# Fitting a two-helix binder to glutamate 5-kinase

A tryptophan on a helix, with arginines nearby, is the landmark of this site on glutamate 5-kinase from a Candidatus Methanofastidiosa archaeon. Beside it lie strands and a loop rich in charged residues.

Target sequence: MIANSEVEDVILKAVSGEEIGTLFLAERHIQKNRARWIILARASGTVRVDSGAKAAVLGKNSLLPAGIVDVEGSFDRGDVVKLECDGKIFAKGITDYTSEELMKIKGVHTHQIENVLGYSNYNNVIKKENIGILEELN

Starting 76-residue minibinder: SEDDIKFVGELIQYYINLIIDYKKRIPQLKEQIKKTKSKKKYKELVKELKDLPQKFKEGSKRKIEQIKSAINFFFN

Predicted complex (target, then binder):
């Protein structure tokens, strides 16, 4: 397990002014392999969300149906989808719902999902651990 | 790494559970068909039940490919 020692080495070398001391190395963020896999995966569709849901996702919260504005494409549970707000893709994630289900429950509060679909039980559209935020890859 | 092994294990379990959930849909559909009073809803449920075997086959294949993709990404 090599995670934090590589980050510390880069920071220490940048601070000490070594030959790799261009701040470009210090600006490379250690990316979680989970987020990398999700972001590199082929997306099967796009889920458009409101600004509140974008803020929640950027704040490391799961995506809930109440924040969904629209759904594009045709996809199944377990597929990777893009998250878009105001015309800009900001994240990707693994959806727990099909495109058809999301079209029915978009904008609906979590406790109303069973009333709309006739069955349950995923409270989240995309669990927070299954979200990769694009700006964190920079 | 240990975090990678944990994530791949959780992802495998996640996709297996999704495959199992497809199988649970059959009895759920049959029960909804028995309870529905709407002719429109009845037709929709019957169509879903008829389409489910093909959806299960294709959905399971896609989920297995996602498992393979994760294994390849993290361990190869």
């Amino acid at each position: 397990m090599i995670a934090n020692s590589e980050v510390e080495d880069v920071i220490l070398k940048a601070v000490s002014g070594e030959e790799i001391g261009t701040l470009f190395l210090a600006e490379r963020h250690i990316q979680k392999n989970r987020a990398r896999w999700i972001i590199l995966a082929r997306a099967s569709g796009t889920v458009r969300v409101d600004s509140g849901a974008k803020a929640a996702v950027l704040g490391k919260n799961s995506l809930l149906p109440a924040g969904i504005v629209d759904v594009e494409g045709s996809f199944d549970r377990g597929d990777v989808v893009k998250l878009e707000c105001d015309g800009k893709i900001f994240a990707k994630g693994i959806t727990d719902y099909t495109s058809e289900e999301l079209m029915k429950i978009k904008g609906v509060h979590t406790h109303q999902i069973e009333n709309v679909l006739g069955y349950s039980n995923y409270n989240n559209v995309i669990k927070k651990e299954n979200i990769g935020i694009l700006e964190e890859l920079n | 790494s240990e975090d990678d092994i944990k994530f791949v294990g959780e992802l495998i379990q996640y996709y297996i559970n999704l495959i199992i959930d497809y199988k649970k849909r059959i009895p759920q559909l049959k029960e909804q068909i028995k309870k529905t009073k709407s002719k429109k809803k009845y037709k929709e449920l019957v169509k879903e039940l008829k389409d489910l075997p093909q959806k299960f086959k294709e959905g399971s294949k896609r989920k297995i490919e996602q498992i393979k993709s994760a294994i390849n990404f993290f361990f190869n």

All structures here were computed, and every verdict on binding was a prediction from those models, never a measurement. Mutations were made only in the binder, and each mutant was compared with the reference, the best design up to that point.

## The face around the target's Trp37

The first mutant changed glutamine 32 to glutamate and serine 69 to aspartate, and honestly, its predicted binding looked like a step backward. In helix 2, Ser69 had hydrogen-bonded to the target's Trp37, whereas the aspartate only grazed it. Position 32 lost its faint contacts, and the binder shifted. A charge may have suited the indole's surroundings less well than a small hydroxyl.

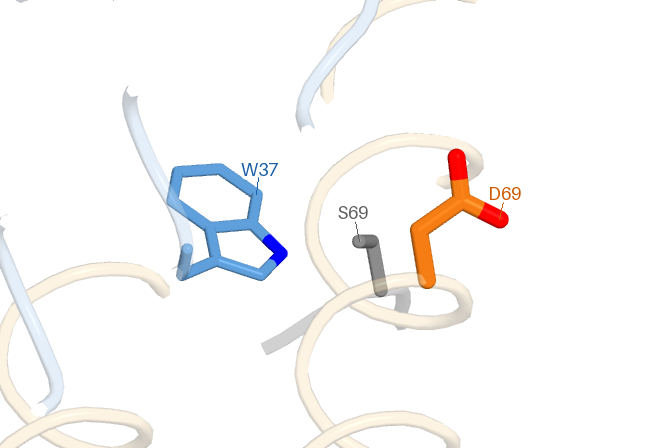
Serine 69 to aspartate beside the target's Trp37, with the old side chain gray, the new one orange and target residues blue. Each close-up shows one of several predicted models, with close polar atoms joined by dashes; the text goes by what most predictions agree on, which may be fewer bonds.

Leucine 11 to lysine, with glutamine 66 to alanine, was predicted to improve on the reference. In helix 1, Lys11 still lay against the target's Trp37 and added a hydrogen bond to its Asn130, as a long chain with a polar tip can. Ala66 kept only a light touch on the tryptophan. The pose moved, and this mutant became the reference.

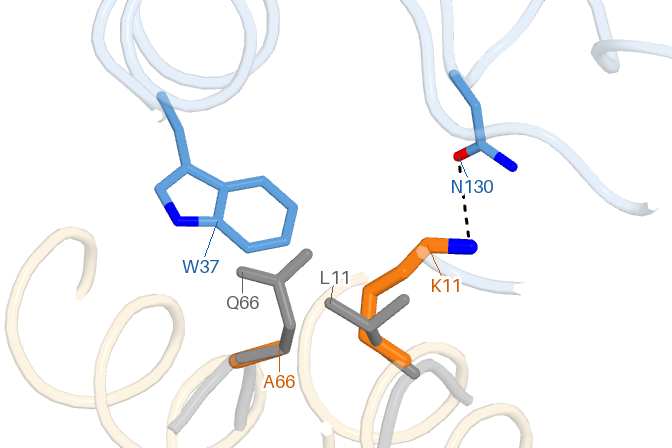
Leucine 11 to lysine and glutamine 66 to alanine near the target's Trp37 and Asn130, with the old binder laid onto the new pose.

## Along the target's Arg77 and Gly78

The mutant carrying leucine 18 to arginine and isoleucine 71 to lysine was a far weaker predicted binder. Leu18 had rested against the target's Arg77, while Ile71 had no lasting contact. The mutant could not be placed reliably, so repulsion between the arginines was only one possible explanation.

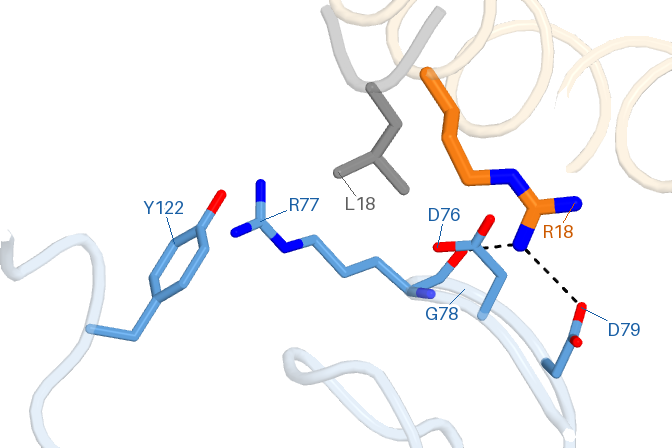
Leucine 18 to arginine amid the target's Asp76, Arg77, Gly78, Asp79 and Tyr122.

After glutamate 2 to lysine and alanine 66 to glutamine, the expected affinity was about the same. Position 2 stayed off the target, and the restored glutamine merely brushed its Trp37, Gly78 and Val80. This suggested that the earlier gain had owed more to Lys11 than to Ala66, though the reference kept both.

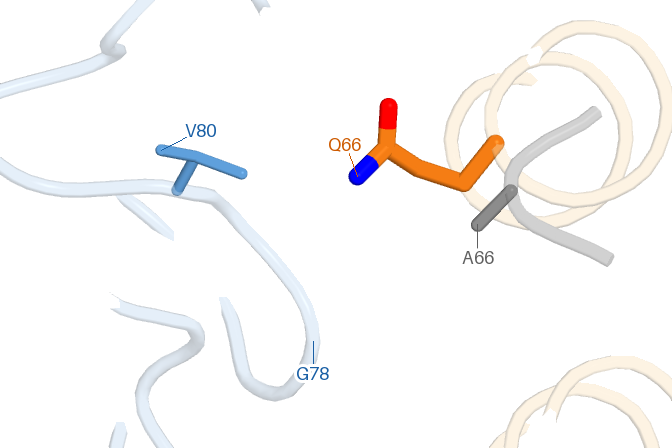
Alanine 66 to glutamine near the target's Gly78 and Val80.

With lysine 11 to leucine and tyrosine 15 to leucine, the next mutant was modelled to bind far more strongly and became the reference. Yet Leu11 gave up the bond to the target's Asn130, only skimming Trp37 and Ile94, and Leu15 lost the tyrosine's packing and backbone hydrogen bond at the target's Gly78.

The binder settled differently, with its Asp3 forming a salt bridge to the target's Arg34 and its Asp4 engaging the target's Asn33. Removing the bulky tyrosine may have allowed a better overall fit, although that mutation was not tested alone.

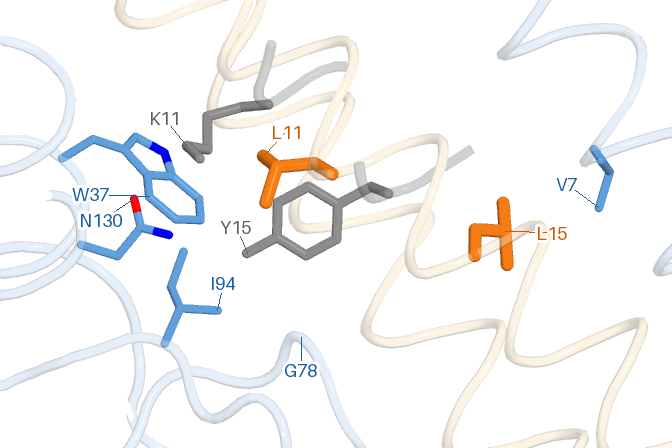
Lysine 11 to leucine and tyrosine 15 to leucine, with target residues including Trp37, Gly78, Ile94 and Asn130.

## The binder's ends and their surroundings

Glutamate 2 to aspartate, with isoleucine 16 to valine, looked like a wash in the prediction. Both were conservative swaps, and neither position held a steady contact before or after.

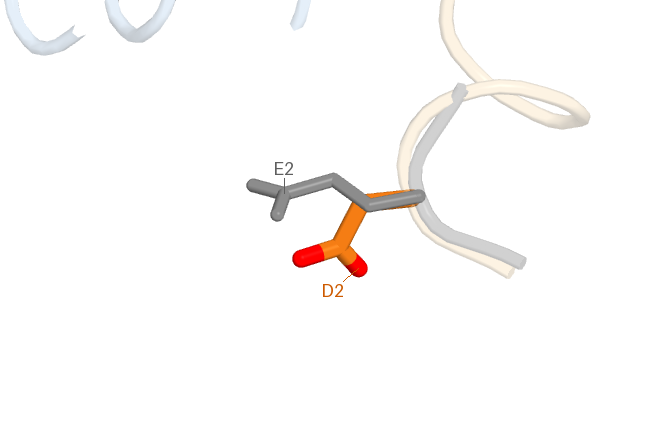
Glutamate 2 to aspartate, with the old binder laid onto the new pose and no target residue close enough to draw.

Isoleucine 5 to glutamate, with phenylalanine 74 to valine, was a large predicted regression. Ile5 had made no steady contact, but Phe74, at the end of helix 2, had packed against the target's Asn33, Arg34 and Trp37. No dependable pose emerged. Valine probably could not cover the surface the ring had, though the new glutamate may have contributed.

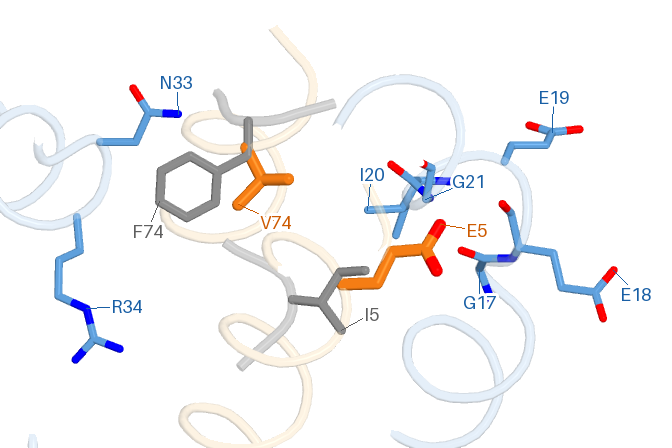
Phenylalanine 74 to valine and isoleucine 5 to glutamate, laid onto the earlier design's pose, with target residues including Glu18, Asn33 and Arg34.

## The charged loop from the target's Asp76 to Asp79

The mutant with aspartate 21 to asparagine and serine 60 to leucine was predicted to be about as effective as the reference. The salt bridge from Asp21 to the target's Arg77 dwindled to a glancing contact, and position 60 remained uninvolved. That charge pair was apparently dispensable.

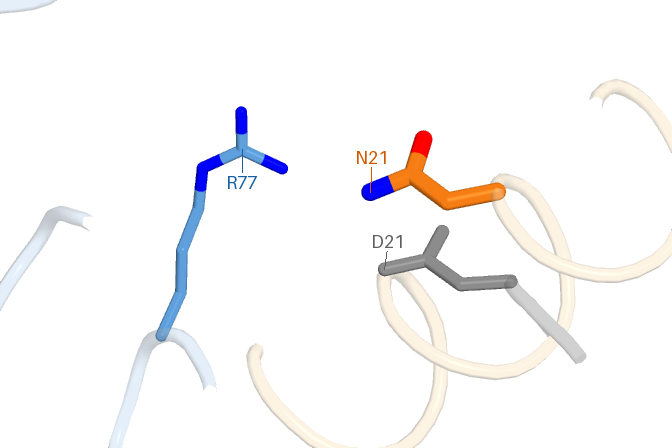
Aspartate 21 to asparagine beside the target's Arg77.

After lysine 55 to leucine and arginine 62 to isoleucine, computed affinity was again little changed. The binder shifted and lost the salt bridges from Lys55 to the target's Glu100 and from Arg62 to its Asp76 and Asp79. Such pairs can be worth little, because forming them means stripping water from both charges.

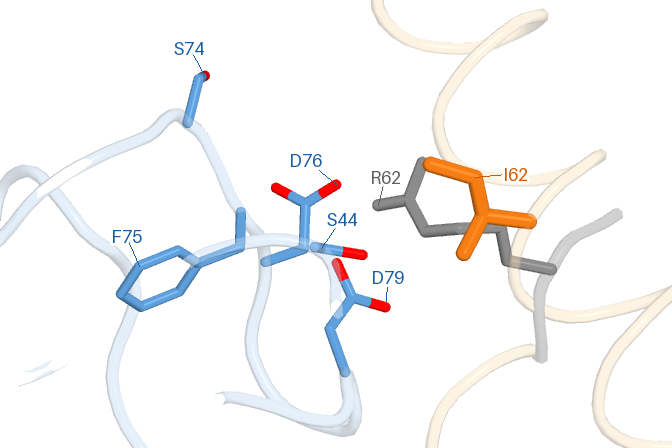
Arginine 62 to isoleucine near the target's Ser44, Asp76 and Asp79.

Leucine 11 to alanine, with lysine 63 to glutamate, gave a mutant expected to bind far less strongly. Leu11 had made only light contacts, but Lys63 had hydrogen-bonded to the backbone of the target's Arg77, packed on Gly78 and paired with Asp79. The mutant had no trustworthy pose. An acid facing this acidic loop was a likely cause, though shrinking Leu11 could also have mattered.

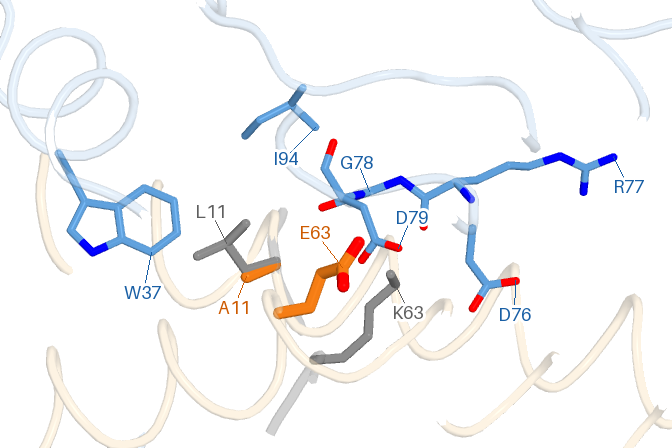
Lysine 63 to glutamate and leucine 11 to alanine, laid onto the earlier design's pose, with target residues including Trp37, Arg77 and Asp79.

Arginine 62 to lysine, with phenylalanine 75 to tryptophan, looked like an even trade in the model. Lys62 kept the salt bridge to the target's Asp79 and exchanged the one to Asp76 for a hydrogen bond to Ser44. Neither ring at position 75 engaged the target.

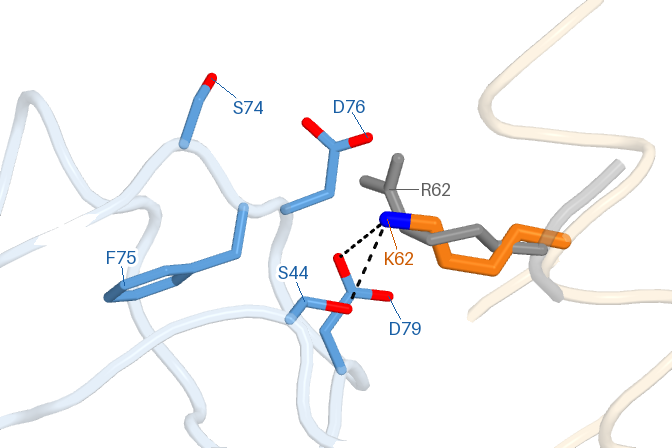
Arginine 62 to lysine near the target's Ser44, Asp76 and Asp79.

## Around the target's Asn33 and Arg34

Phenylalanine 7 to tyrosine, with isoleucine 19 to glutamate, marked a steep predicted decline. Phe7 had nestled among the target's Arg34, Trp37, Ile38 and Ile94, but the tyrosine retained only Arg34. The binder moved, losing its Asp3 salt bridge. A hydroxyl may have fitted poorly in this largely nonpolar spot, although Glu19, which made no steady contact, might have disturbed the binder's own packing.

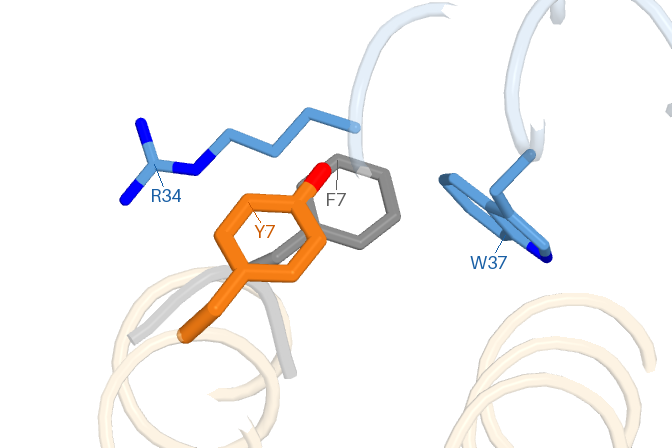
Phenylalanine 7 to tyrosine near the target's Arg34 and Trp37, with the old binder laid onto the new pose.

The mutant bearing isoleucine 12 to lysine and phenylalanine 75 to tyrosine roughly matched the reference in predicted binding. Position 12 stayed clear, and Tyr75 just reached the target's Arg28. As the pose shifted, the binder's Phe73 and Phe74 gained packing on the target's Lys32, perhaps offsetting the contacts Asp4 lost with Asn33.

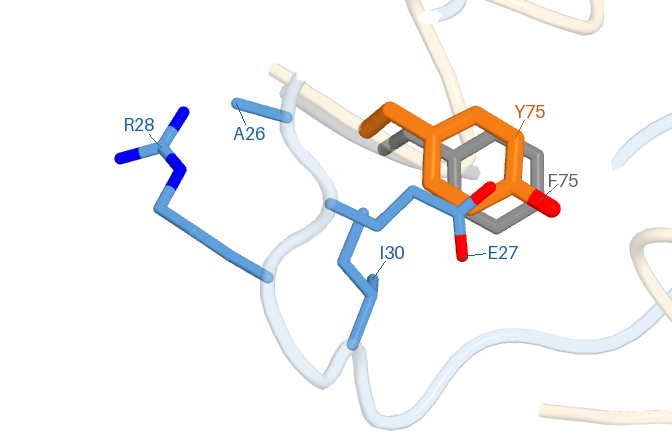
Phenylalanine 75 to tyrosine near the target's Arg28 and Ile30, with the old binder laid onto the new pose.

## Between the target's Trp37 and Gly78

After glutamine 32 to glutamate and alanine 66 to glutamine, modelled affinity was essentially unchanged. Gln66 packed on the target's Trp37 as alanine had, and added a hydrogen bond to the backbone of Gly78 without evident benefit. Glu32 made no steady contact, and its harmlessness here pointed toward Asp69 as the first mutant's problem.

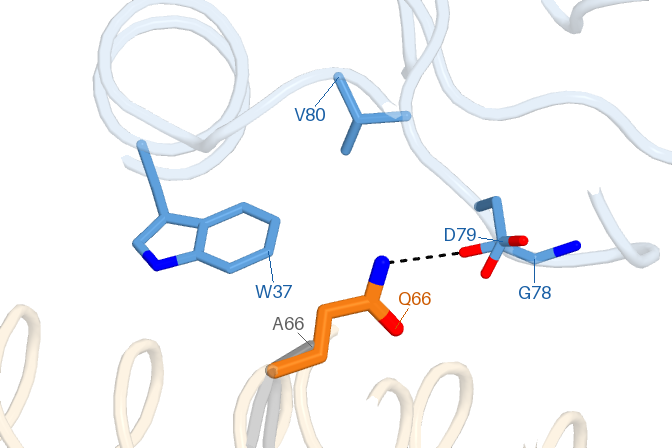
Alanine 66 to glutamine near the target's Trp37, Gly78, Asp79 and Val80.

With lysine 63 to arginine and alanine 66 to proline, the binder was expected to hold about as strongly as the reference. Arg63 preserved the lysine's contacts and added a hydrogen bond to the backbone of the target's Gly78, consistent with this position favoring a positive charge. Pro66 still packed on the target's Trp37, despite proline's tendency to bend helices.

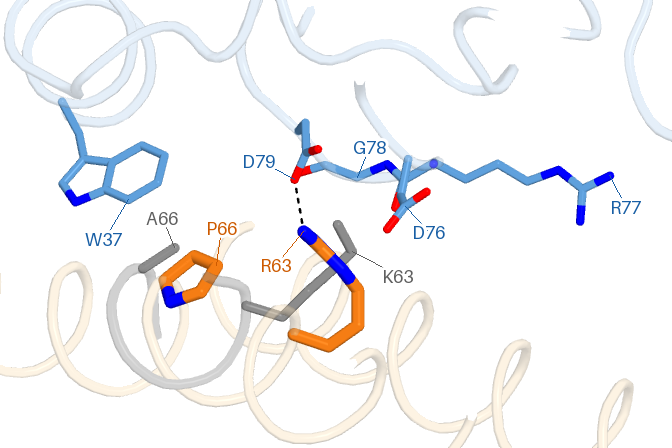
Lysine 63 to arginine and alanine 66 to proline near the target's Trp37 and its Asp76 to Asp79 loop.

## Where the helices lie across the site

Glutamate 10 to proline, with isoleucine 12 to valine, looked like a long step backward in the prediction. Glu10's salt bridge to the target's Arg34 vanished, while Val12 grazed the target's Ala14 and Val15. The binder shifted, and its Asp3 and Asp4 lost their partners too. Proline, which lacks a backbone amide hydrogen, may have distorted this stretch of helix 1.

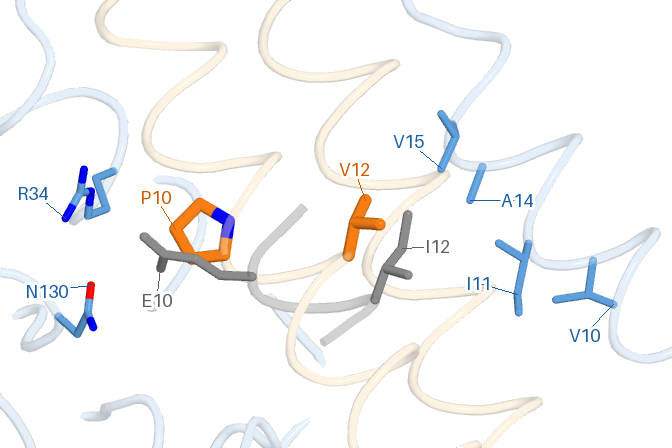
Isoleucine 12 to valine and glutamate 10 to proline, with target residues including Ala14, Val15 and Arg34.

Glutamate 2 to aspartate, with glycine 59 to phenylalanine, fell far below the reference in computed binding. Where glycine had scarcely met the target's Asp76, the ring packed against Asp76 and Arg77, but the binder moved and its Asp3 and Asp4 lost their hold. Asp2 made no steady contact and had been tolerated earlier, so the added bulk probably levered the binder out of place.

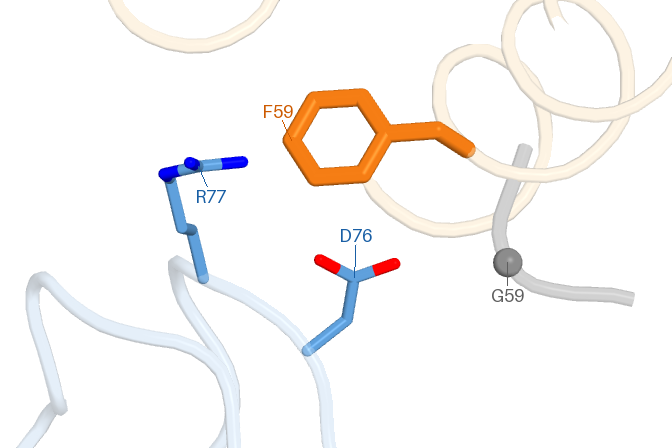
Glycine 59 to phenylalanine beside the target's Asp76 and Arg77.

The mutant with isoleucine 5 to histidine and tyrosine 14 to leucine was a weaker predicted binder. Tyr14 had spanned the target's Arg77, Gly78, Ile94 and Asp96, hydrogen-bonding to the aspartate. Leucine reached only Gly78. His5 found the target's Phe24 in the shifted pose, but this apparently did not make up for the lost ring and hydroxyl.

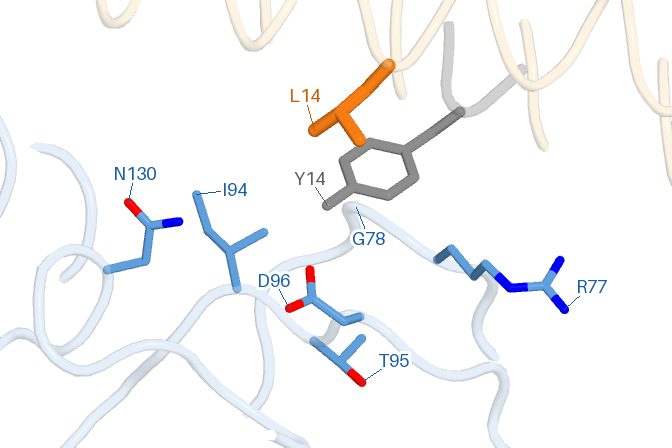
Tyrosine 14 to leucine near the target's Arg77, Gly78, Ile94 and Asp96.

## What this target wants

The best design was the fifth mutant, which had a confidently modelled interface and was predicted to bind far better than the start. It differed only by tyrosine 15 to leucine and glutamine 66 to alanine. Since restoring the glutamine made little difference, Leu15 was the likelier source of the gain.

Final sequence: SEDDIKFVGELIQYLINLIIDYKKRIPQLKEQIKKTKSKKKYKELVKELKDLPQKFKEGSKRKIEAIKSAINFFFN

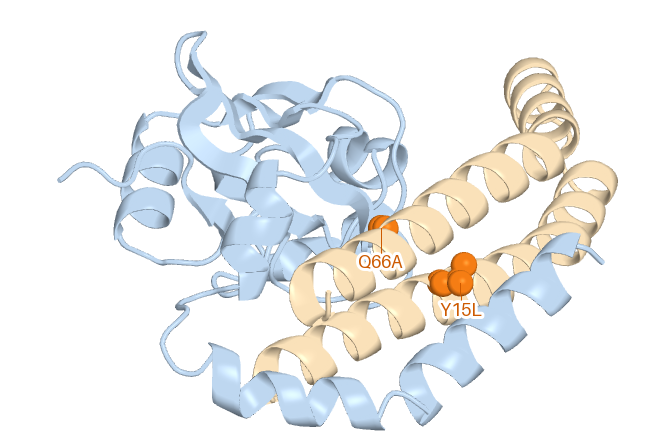
The final complex, with the target pale blue, the binder pale orange and side chains that differ from the start as orange spheres.

Because mutations came in pairs, preferences at single positions remained inferences. The predictions favored surrounding the target's Trp37 with the binder's Phe7 and Phe74, supported by a hydroxyl at 69 and the untested Ala70 and Phe73. They favored tyrosine at binder position 14 to reach the target's Asp96, and lysine or arginine at 63 against the acidic loop. The best pose also set the binder's Asp3 and Glu10 against the target's Arg34, and kept leucines at 11, 15 and 18.

Binder positions 21, 55, 62, 66 and 75 tolerated change. The predictions argued against bulk at 59, proline at 10, acids at 63 or 69, arginine at 18, an added hydroxyl at 7, and smaller side chains at 14 or 74.